The surface this binder covers runs along an exposed strand of a bacterial GNAT family protein, across the helices beside it, and into a stretch lined with arginines and lysines. The binder, a 64-residue miniprotein, meets it with four strands and a long, aspartate-rich loop.

Target: MPSPDETRGFIETALKDREAGHRFAFAVIDETSGTVLGTTSYNDILPEVKRLEIGHTWYAKRAQRTHINTTCKLLLLTHAFDTLGCNVVGWRTDNFNYASQRAIERLGVKKDGVIRGHKLRRDGTIRDTVMYSLRRGEWPEVCAHLNDFLSRRRQANFG

Starting binder: GPPRMEYVKSSSGSLVPVLFVDYNGDDDDDDNDNDDDDDYDYNISASKSGDVWVVDMTIWPRPV

Predicted structure:
């Protein structure tokens, strides 16, 4: 949706938010019912290398284990690569968050590695963080994969 | 309509980025990348009057 001029403004605003500890957050809304399904964000935006991460993701329980996550990733990645001109999109997640790891890996992205002893969790334990990324050159194949995945689910439709 | 990304006005007139999707209640095995260690709280509300959406979103850091 944003134009190239809006792209520059978005990056500049995100830099201010990053310095202030903010993120660029999206609401996820079911258009038919008007119900809020969750939120997700672009964060860790590095304009000098045209990199951002997708994270701070939360879906309500009723939206979990549906096509919603894949649909949202398609929208976010299309915007990041095709509109914002990003070179890389990243993800990071807790080494014990197996659902998140599976969800990210199902996109067909690459695991960069694990940062051991990376940060403190809210409960005081130390977390290792699994790092993933997708490069712009890989995006057309991932885009095709995600579209095909959504199409097959509609055709197989509980079948 | 089709899934899409839009900027939508808030009640204060600011713009909120929104992912509009079609939830159909289907069950499949797509896992979610929910962040189980998020340091933020959220308040999101949405309403539609005619063809006009209003979306309010407030996000703030959770206390340590």
């Amino acid at each position: 949706m944003p134009s190239p001029d809006e792209t520059r403004g978005f990056i500049e605003t995100a830099l201010k938010d990053r310095e202030a500890g903010h993120r660029f957050a999206f609401a996820v809304i079911d258009e038919t019912s008007g119900t809020v399904l969750g939120t997700t964000s672009y964060n860790d935006i590095l304009p000098e290398v045209k990199r951002l991460e997708i994270g701070h993701t939360w879906y309500a329980k009723r939206a979990q284990r549906t096509h919603i996550n894949t649909t949202c990733k398609l929208l976010l990645l299309t915007h990041a690569f095709d509109t914002l001109g990003c070179n890389v999109v990243g993800w990071r997640t807790d080494n014990f968050n197996y659902a998140s790891q599976r969800a990210i890996e199902r996109l067909g992205v690459k695991k960069d590695g694990v940062i051991r002893g990376h940060k403190l969790r809210r409960d005081g334990t130390i977390r290792d963080t699994v790092m993933y990324s997708l490069r712009r050159g890989e995006w057309p194949e991932v885009c095709a994969h995600l579209n095909d995945f959504l199409s097959r689910r509609r055709q197989a439709n509980f079948g | 309509g089709p899934p899409r990304m839009e900027y939508v006005k808030s009640s204060s007139g600011s713009l909120v980025p929104v992912l509009f999707v079609d939830y159909n209640g289907d069950d499949d095995d797509d896992d979610n990348d929910n962040d189980d260690d998020d340091d933020y709280d959220y308040n999101i509300s949405a309403s539609k009057s005619g063809d006009v959406w209003v979306v309010d979103m407030t996000i703030w850091p959770r206390p340590v």

Every structure and binding outcome here is computed, and none has been measured. Each step makes several swaps in the binder and is compared with the baseline, the best design up to that point.

We begin with three loop swaps: Asp27 to Glu, Asp33 to Glu and Arg62 to Tyr. The predicted grip neither tightens nor loosens, so the baseline stays. Glu33 keeps the salt bridge to target Lys73, and Glu27 remains peripheral. Tyr62 lies against target Arg122 without the old charge repulsion, but no net benefit appears.

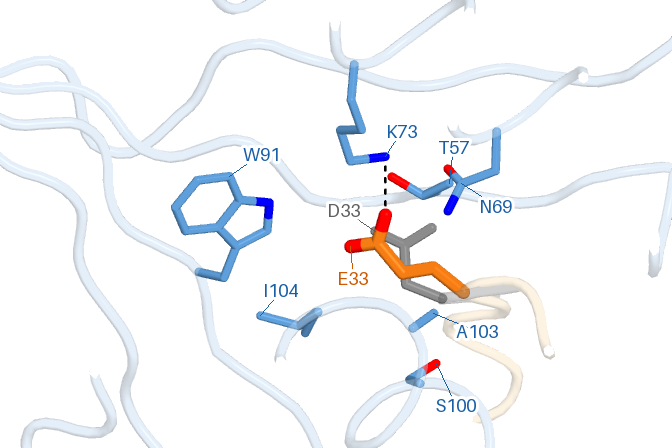
Asp33 to Glu near target Thr57, Lys73 and Ser100, with the old side chain gray, the new one orange and the target's residues blue. These views use one predicted model apiece and draw its polar contacts as dashes; the discussion ignores those that don't recur across predictions.

Next come Tyr7 to Leu in the first strand, and Asp26 to Lys and Asp28 to Pro in the long loop. This variant shows better predicted binding and becomes the baseline. Leu7 trades target Pro2 and Phe24 for Phe10, which binder Leu15 now also reaches. Position 26 loses its hydrogen bond to target His67, and position 28 its salt bridge to Arg153. The new hydrophobic patch or a stiffer loop may outweigh those losses.

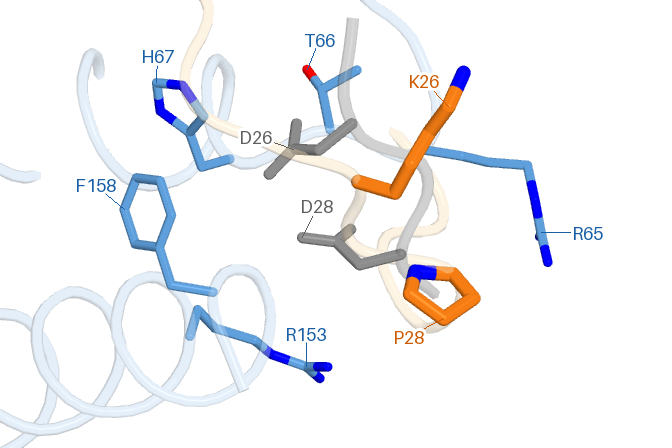
Asp28 to Pro and Asp26 to Lys beside target Arg65, Thr66, His67 and Arg153.

With Arg4 to Glu, Leu19 to His and Pro63 to Ala, predicted affinity drops sharply, and no reliable pose emerges. In the baseline, Leu19 on the second strand sits among target Phe26, Val28, Cys72, Leu75 and Leu76, a greasy pocket likely to resist polar histidine. Glu4 would also put a like charge where Arg4 pairs with target Glu31.

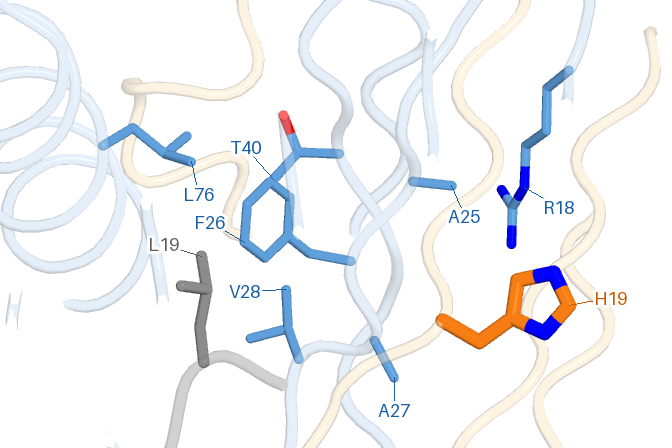
Leu19 to His, laid onto the earlier design's pose, near target Phe26, Val28 and Leu76.

The next step takes Asp27 to Gly and Asp38 to Glu in the long loop, and Asn43 to Ser in the third strand. The variant is predicted to outperform the baseline and replaces it. The longer Glu38 keeps the hydrogen bond to target His56 and reaches Arg23 for a salt bridge, a plausible source of the gain. Gly27, however, gives up salt bridges to target Arg106 and Arg153 that Asp27 made in the outgoing baseline. Position 43 has no steady contact either way.

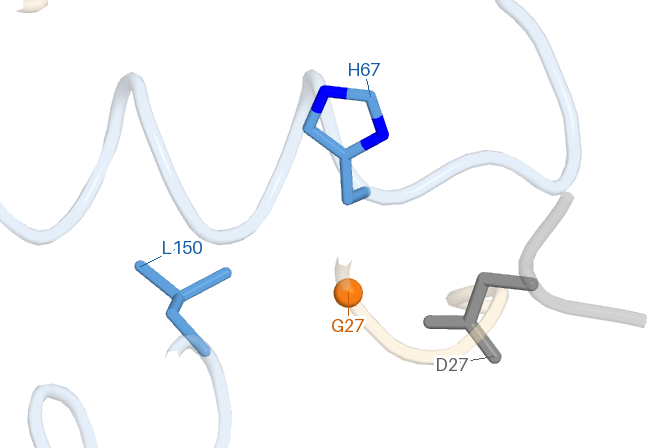
Asp27 to Gly near target His67 and Leu150, with the old binder laid onto the new pose.

Now two reversions, Leu7 to Tyr and Pro28 to Asp, join Asn32 to Asp. The modelled grip is about the same, and the baseline holds. Tyr7 covers more of the target, adding Ile11 and Phe24, while Asp28 regains Arg153. Asp32 exchanges a hydrogen bond to target Gln64 for one to the Arg65 backbone. Apparently Leu7 and Pro28 are not indispensable in this setting.

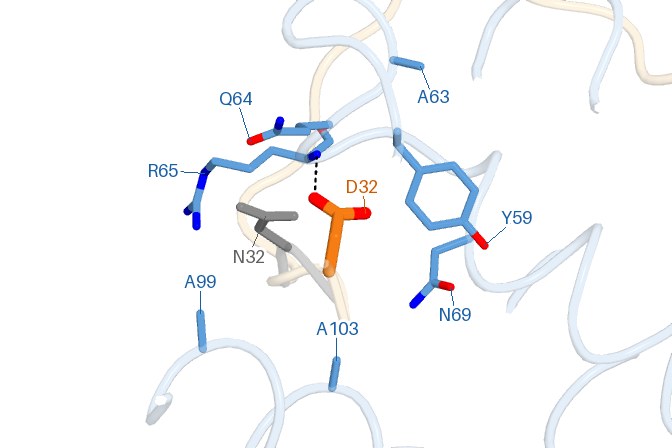
Asn32 to Asp near target Tyr59, Gln64 and Arg65.

A variant with Asp33 to Tyr, Ser45 to Ala and Arg62 to Ile shows poorer predicted binding and is dropped. Tyr33 rests on the target helix around Ala99 and Ala103 but forfeits the Lys73 salt bridge and the Ser100 hydrogen bond. The other swaps hardly alter their contacts, so I suspect the missing carboxylate, which Glu preserved earlier.

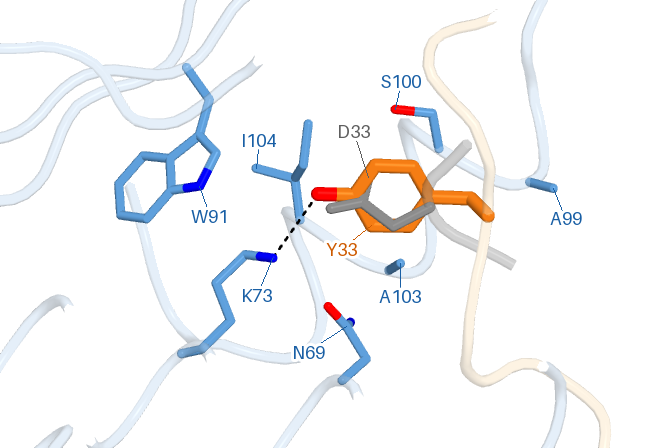
Asp33 to Tyr near target Lys73, Ala99, Ser100 and Ala103.

Then we have Val21 to Thr, Pro28 to Gly and Tyr42 to Ile. Computed affinity goes down, and the baseline stands. Thr21 keeps the second strand's backbone pairing but loses target Val28. Gly28 leaves target Phe149, and Ile42, on the third strand, no longer reaches target Arg23. Each swap sheds some packing, so the cost may be shared.

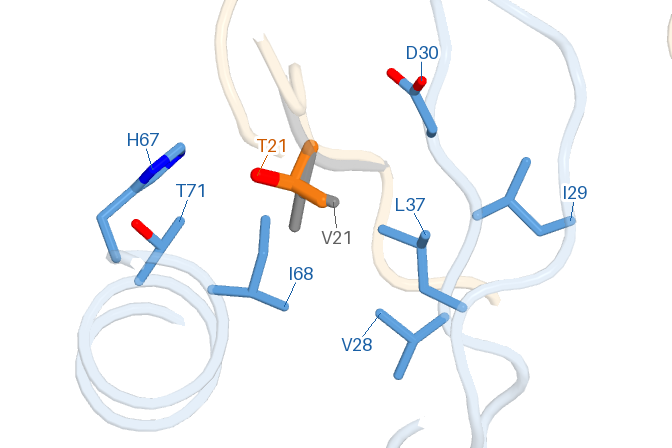
Val21 to Thr near target Val28, Ile29 and Ile68.

Three swaps in the long loop follow: Asn32 to Ser, Asp37 to Ala and Glu38 to Lys. The variant is predicted to underperform the baseline and is set aside. Ala37 leaves target Arg121 and Arg122 for Trp58, and Lys38 loses both Arg23 and His56. Ser32 makes the same contacts as the tolerated Asp32, so the likelier problem is removing acids and adding a positive charge among the target's arginines.

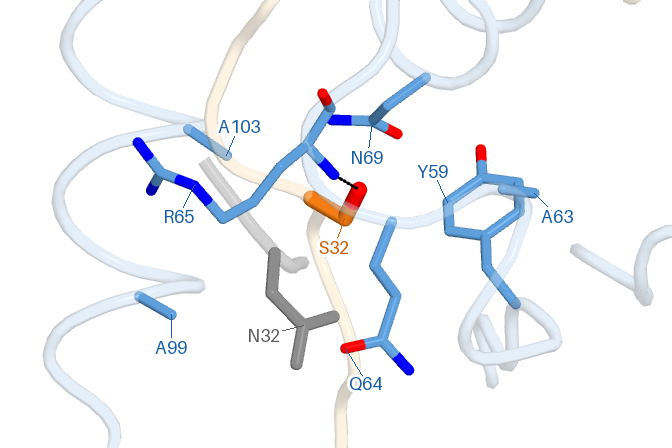
Asn32 to Ser near target Tyr59, Gln64 and Arg65.

With Pro17 to Gly, Asp33 to Ser and Asn34 to Ser, the predicted grip loosens, and we keep the baseline. Gly17 still pairs with the backbone of target Ala27 but has no ring to lay against Phe24 and Phe26. Ser33 lacks the bridge to target Lys73, and Ser34 lets go of Trp58, Tyr59 and Asn97. Smaller side chains seem to leave these sites underfilled.

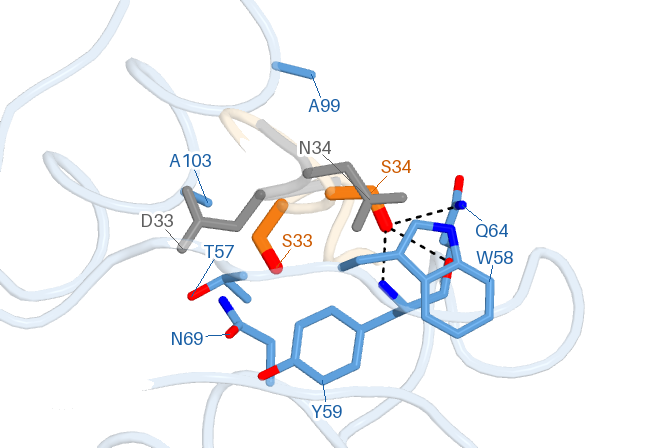
Asp33 to Ser and Asn34 to Ser near target Thr57, Trp58, Tyr59, Gln64 and Asn69.

Next are Gly1 to Ala, Met5 to Gly and Ala46 to Arg. This variant shows much poorer modelled binding and goes no further. Met5 reaches from the first strand to target Phe26, Leu76 and His79, and glycine abandons them all, probably at a heavy price. Ala1 loses a backbone hydrogen bond to target Glu31. Arg46 finds the target backbone at Ser33 and Gly34, but both it and binder Trp53 come off Ile29.

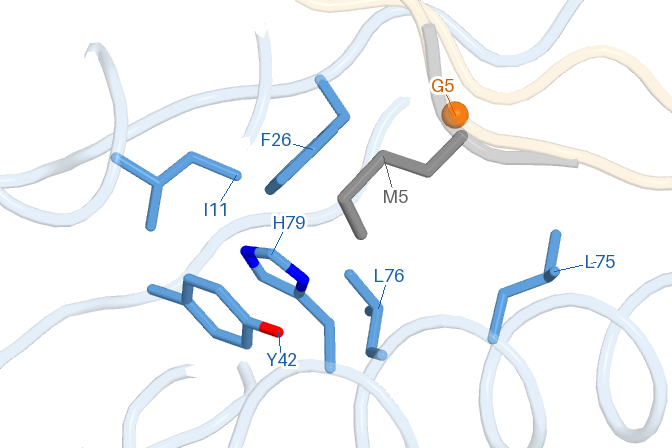
Met5 to Gly near target Phe26, Leu76 and His79.

Leu19 to Glu comes with Asp22 to Ser and Gly25 to Ser. Predicted affinity falls steeply, with no dependable pose, and the baseline remains. Burying a carboxylate in the hydrophobic pocket that holds Leu19 should be very costly. That seems a likelier cause than the two loop serines, one of which removes an acid near target Asp30.

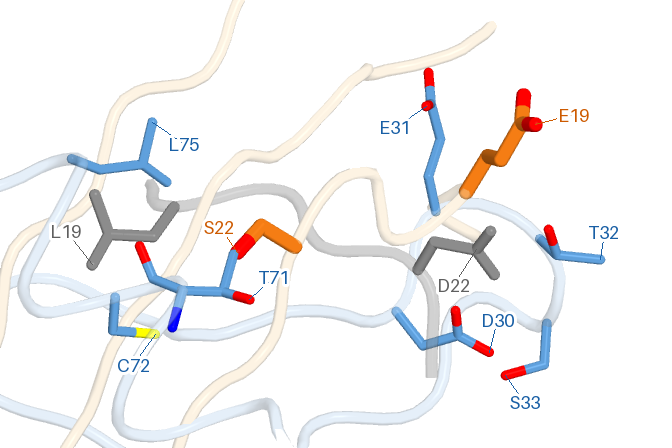
Leu19 to Glu and Asp22 to Ser, laid onto the earlier design's pose, near target Asp30, Glu31, Cys72 and Leu75.

The following step brings in aromatics: Glu6 to Trp, Val21 to Tyr and Pro28 to Phe. The variant is predicted to underperform the baseline badly, again without a trustworthy pose, and is discarded. Val21 fits between target Val28 and Ile68, right where the strands pair, and tyrosine may be too large there. Without a pose, I cannot clear the other two rings.

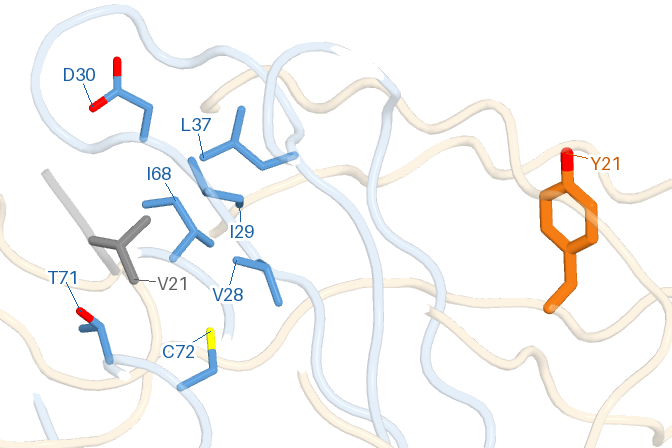
Val21 to Tyr, laid onto the earlier design's pose, near target Val28, Ile68 and Thr71.

For Tyr23 to Trp, Asp30 to Ala and Ile44 to Glu, the computed grip loosens greatly, so nothing carries forward. The binder shifts, although Trp23 keeps most of the tyrosine's contacts. Ala30 loses hydrogen bonds to target Asn69 and Thr70 and the salt bridge to Arg106. Glu44 leaves target Ala27 and Val36, a nonpolar patch ill suited to a charge. Either loss could unseat the binder.

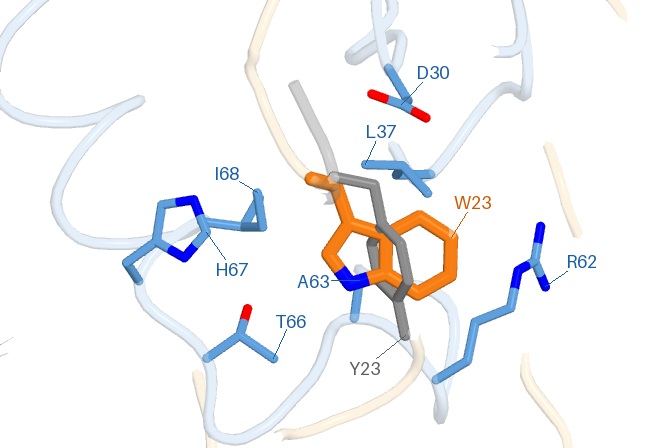
Tyr23 to Trp near target Asp30, Leu37, Arg62 and Ile68.

On the third strand, Tyr40 to Phe, Tyr42 to Phe and Ala46 to Met show far poorer predicted binding and are not kept. Phe40 stays on target His56, and Met46 on Ile29. Phe42 moves from target Arg23 toward Trp58, and binder Glu38 loses its bridge to that arginine. The tyrosine hydroxyls may help organize this polar corner, but the contacts hardly explain so large a drop.

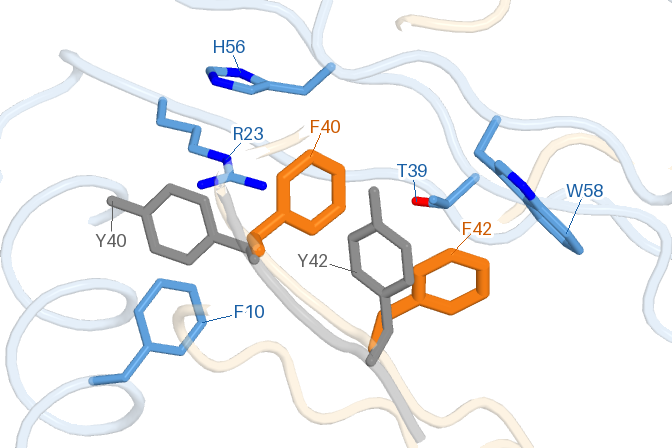
Tyr40 to Phe and Tyr42 to Phe near target Arg23, Thr39, His56 and Trp58.

With Leu19 to Met, Ala46 to Trp and Val55 to His, modelled affinity is far lower, and the baseline stays. Met19 still occupies the pocket, missing only target Val28. Trp46 adds bulk at target Ile29 and Gly34, while His55, on the fourth strand, loses Ile29. Since the pocket stays filled, crowding and polarity around Ile29 may matter as much as the methionine.

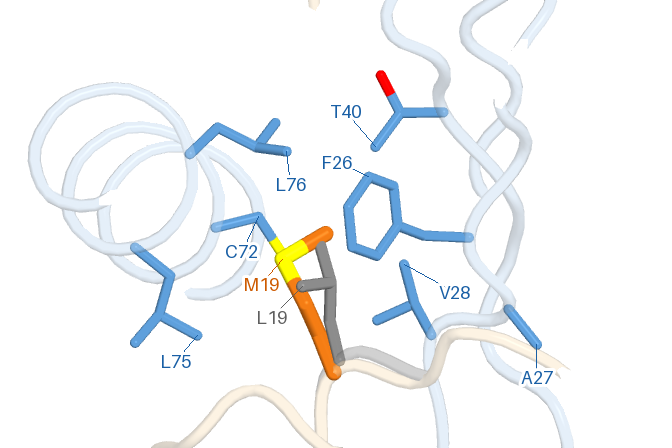
Leu19 to Met among target Phe26, Val28, Cys72, Leu75 and Leu76.

Then come Asn34 to Gln, Asp37 to Asn and Arg62 to Lys. Predicted binding parallels the baseline, which we retain. Gln34 preserves the hydrogen bonds to target Tyr59 and Asn97 that serine lost. Asn37 only grazes target Arg122, while Lys62 still lies against it. The loop seems to accept these conservative changes.

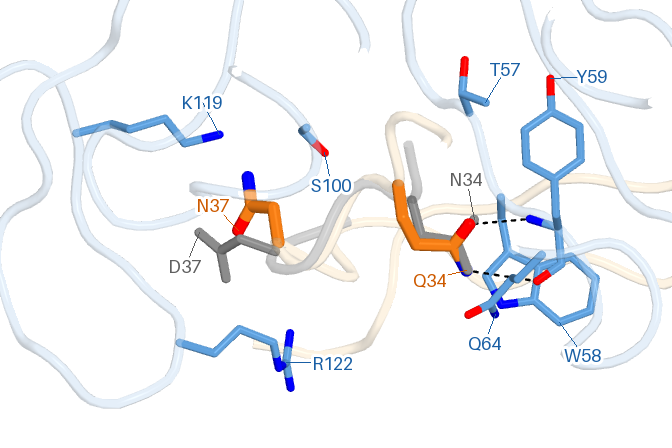
Asn34 to Gln and Asp37 to Asn near target Trp58, Tyr59, Ser100, Lys119 and Arg122.

Arg62 to Lys returns, now with Tyr23 to Leu and Asp29 to Pro. The predicted grip tightens, and this becomes the baseline. Leu23 gives up target Arg62 but packs between Leu37 and Ile68, a good aliphatic match, and its backbone gains a hydrogen bond to Arg154. Pro29 stays on target Arg65 and may stiffen the loop. Lys62 has just appeared in a neutral set, which points toward the other two swaps without proving either.

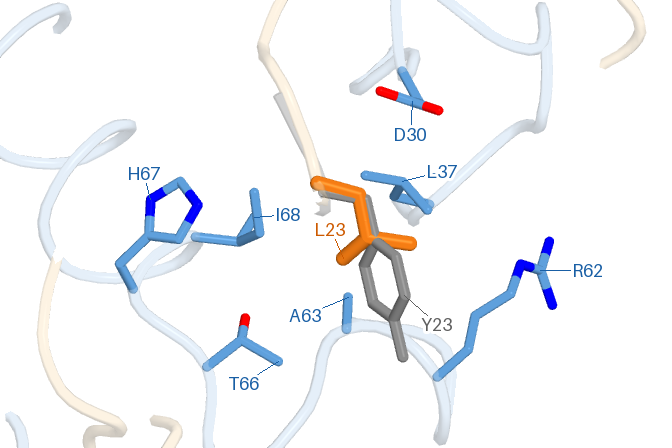
Tyr23 to Leu near target Asp30, Leu37, Arg62 and Ile68.

A variant with Arg4 to Trp, Gly25 to Ala and Ser45 to Tyr shows essentially unchanged predicted binding and is not adopted. Trp4 replaces the salt bridge to target Glu31 with packing, suggesting that this charge pair is dispensable. Ala25 keeps the backbone hydrogen bond to target His67, and Tyr45 finds no steady partner.

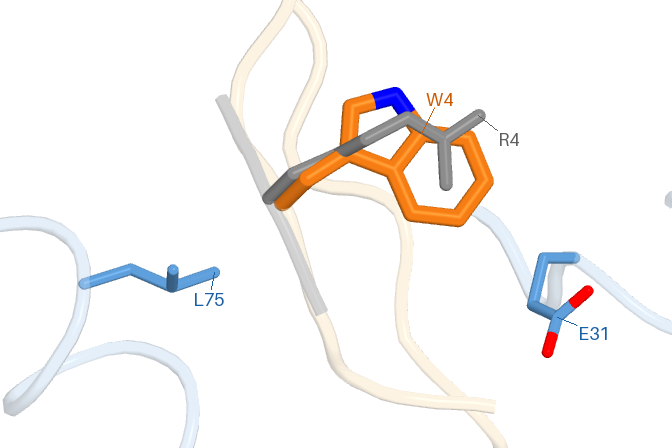
Arg4 to Trp near target Glu31 and Leu75.

With Arg4 to Met, Leu19 to Asn and Lys26 to Tyr, predicted affinity plunges, no credible pose is found, and the baseline holds. Position 4 has already tolerated losing its charge, and Lys26 only brushes the target. Suspicion therefore falls on Asn19, close to leucine in size but carrying an amide into a hydrophobic pocket.

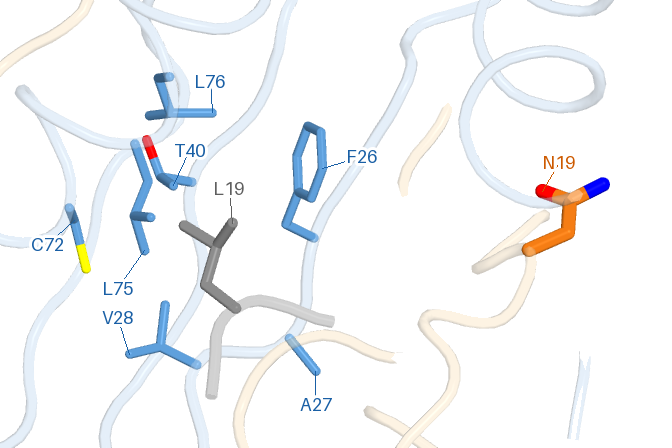
Leu19 to Asn, laid onto the earlier design's pose, among target Phe26, Val28, Cys72, Leu75 and Leu76.

The best design overall carries Tyr7 to Leu, Tyr23 to Leu, Asp26 to Lys, Asp27 to Gly, Asp28 to Pro, Asp29 to Pro, Asp38 to Glu, Asn43 to Ser and Arg62 to Lys. It is predicted to bind far better than the start, with a confidently modelled interface.

Final binder: GPPRMELVKSSSGSLVPVLFVDLNGKGPPDDNDNDDDEDYDYSISASKSGDVWVVDMTIWPKPV

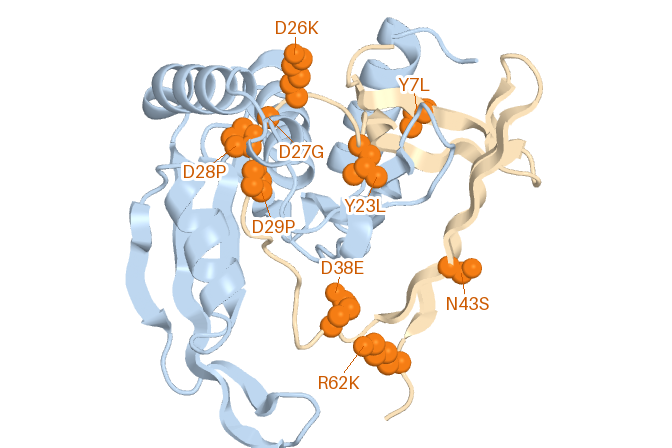
The final complex, with the target pale blue, the binder pale orange and the side chains that differ from the start as orange spheres.

Allowing that no swap was tested alone, the predictions favor a binder strand paired with the backbone of target Ala27, Ile29 and Glu31, with hydrophobic side chains around it. On the binder, that means Leu19 in the pocket by target Phe26 and Leu76, Met5 and Pro17 alongside, and compact Val21 and Leu23 against target Ile68. Binder positions 44, 46 and 55 do best as modest nonpolar residues over target Ala27, Ile29 and Val36, and Tyr42 is worth keeping by target Arg23.

In the binder's long loop, the predictions favor acids at 30, 33 and 38, facing target Arg106, Lys73 and His56 respectively, and an amide at 34. The stretch from 26 to 29 can shed its aspartates and take prolines. The things to avoid are polar residues at 19, bulk at 21 or 46, glycine at 5 or 17, and a positive charge at 38.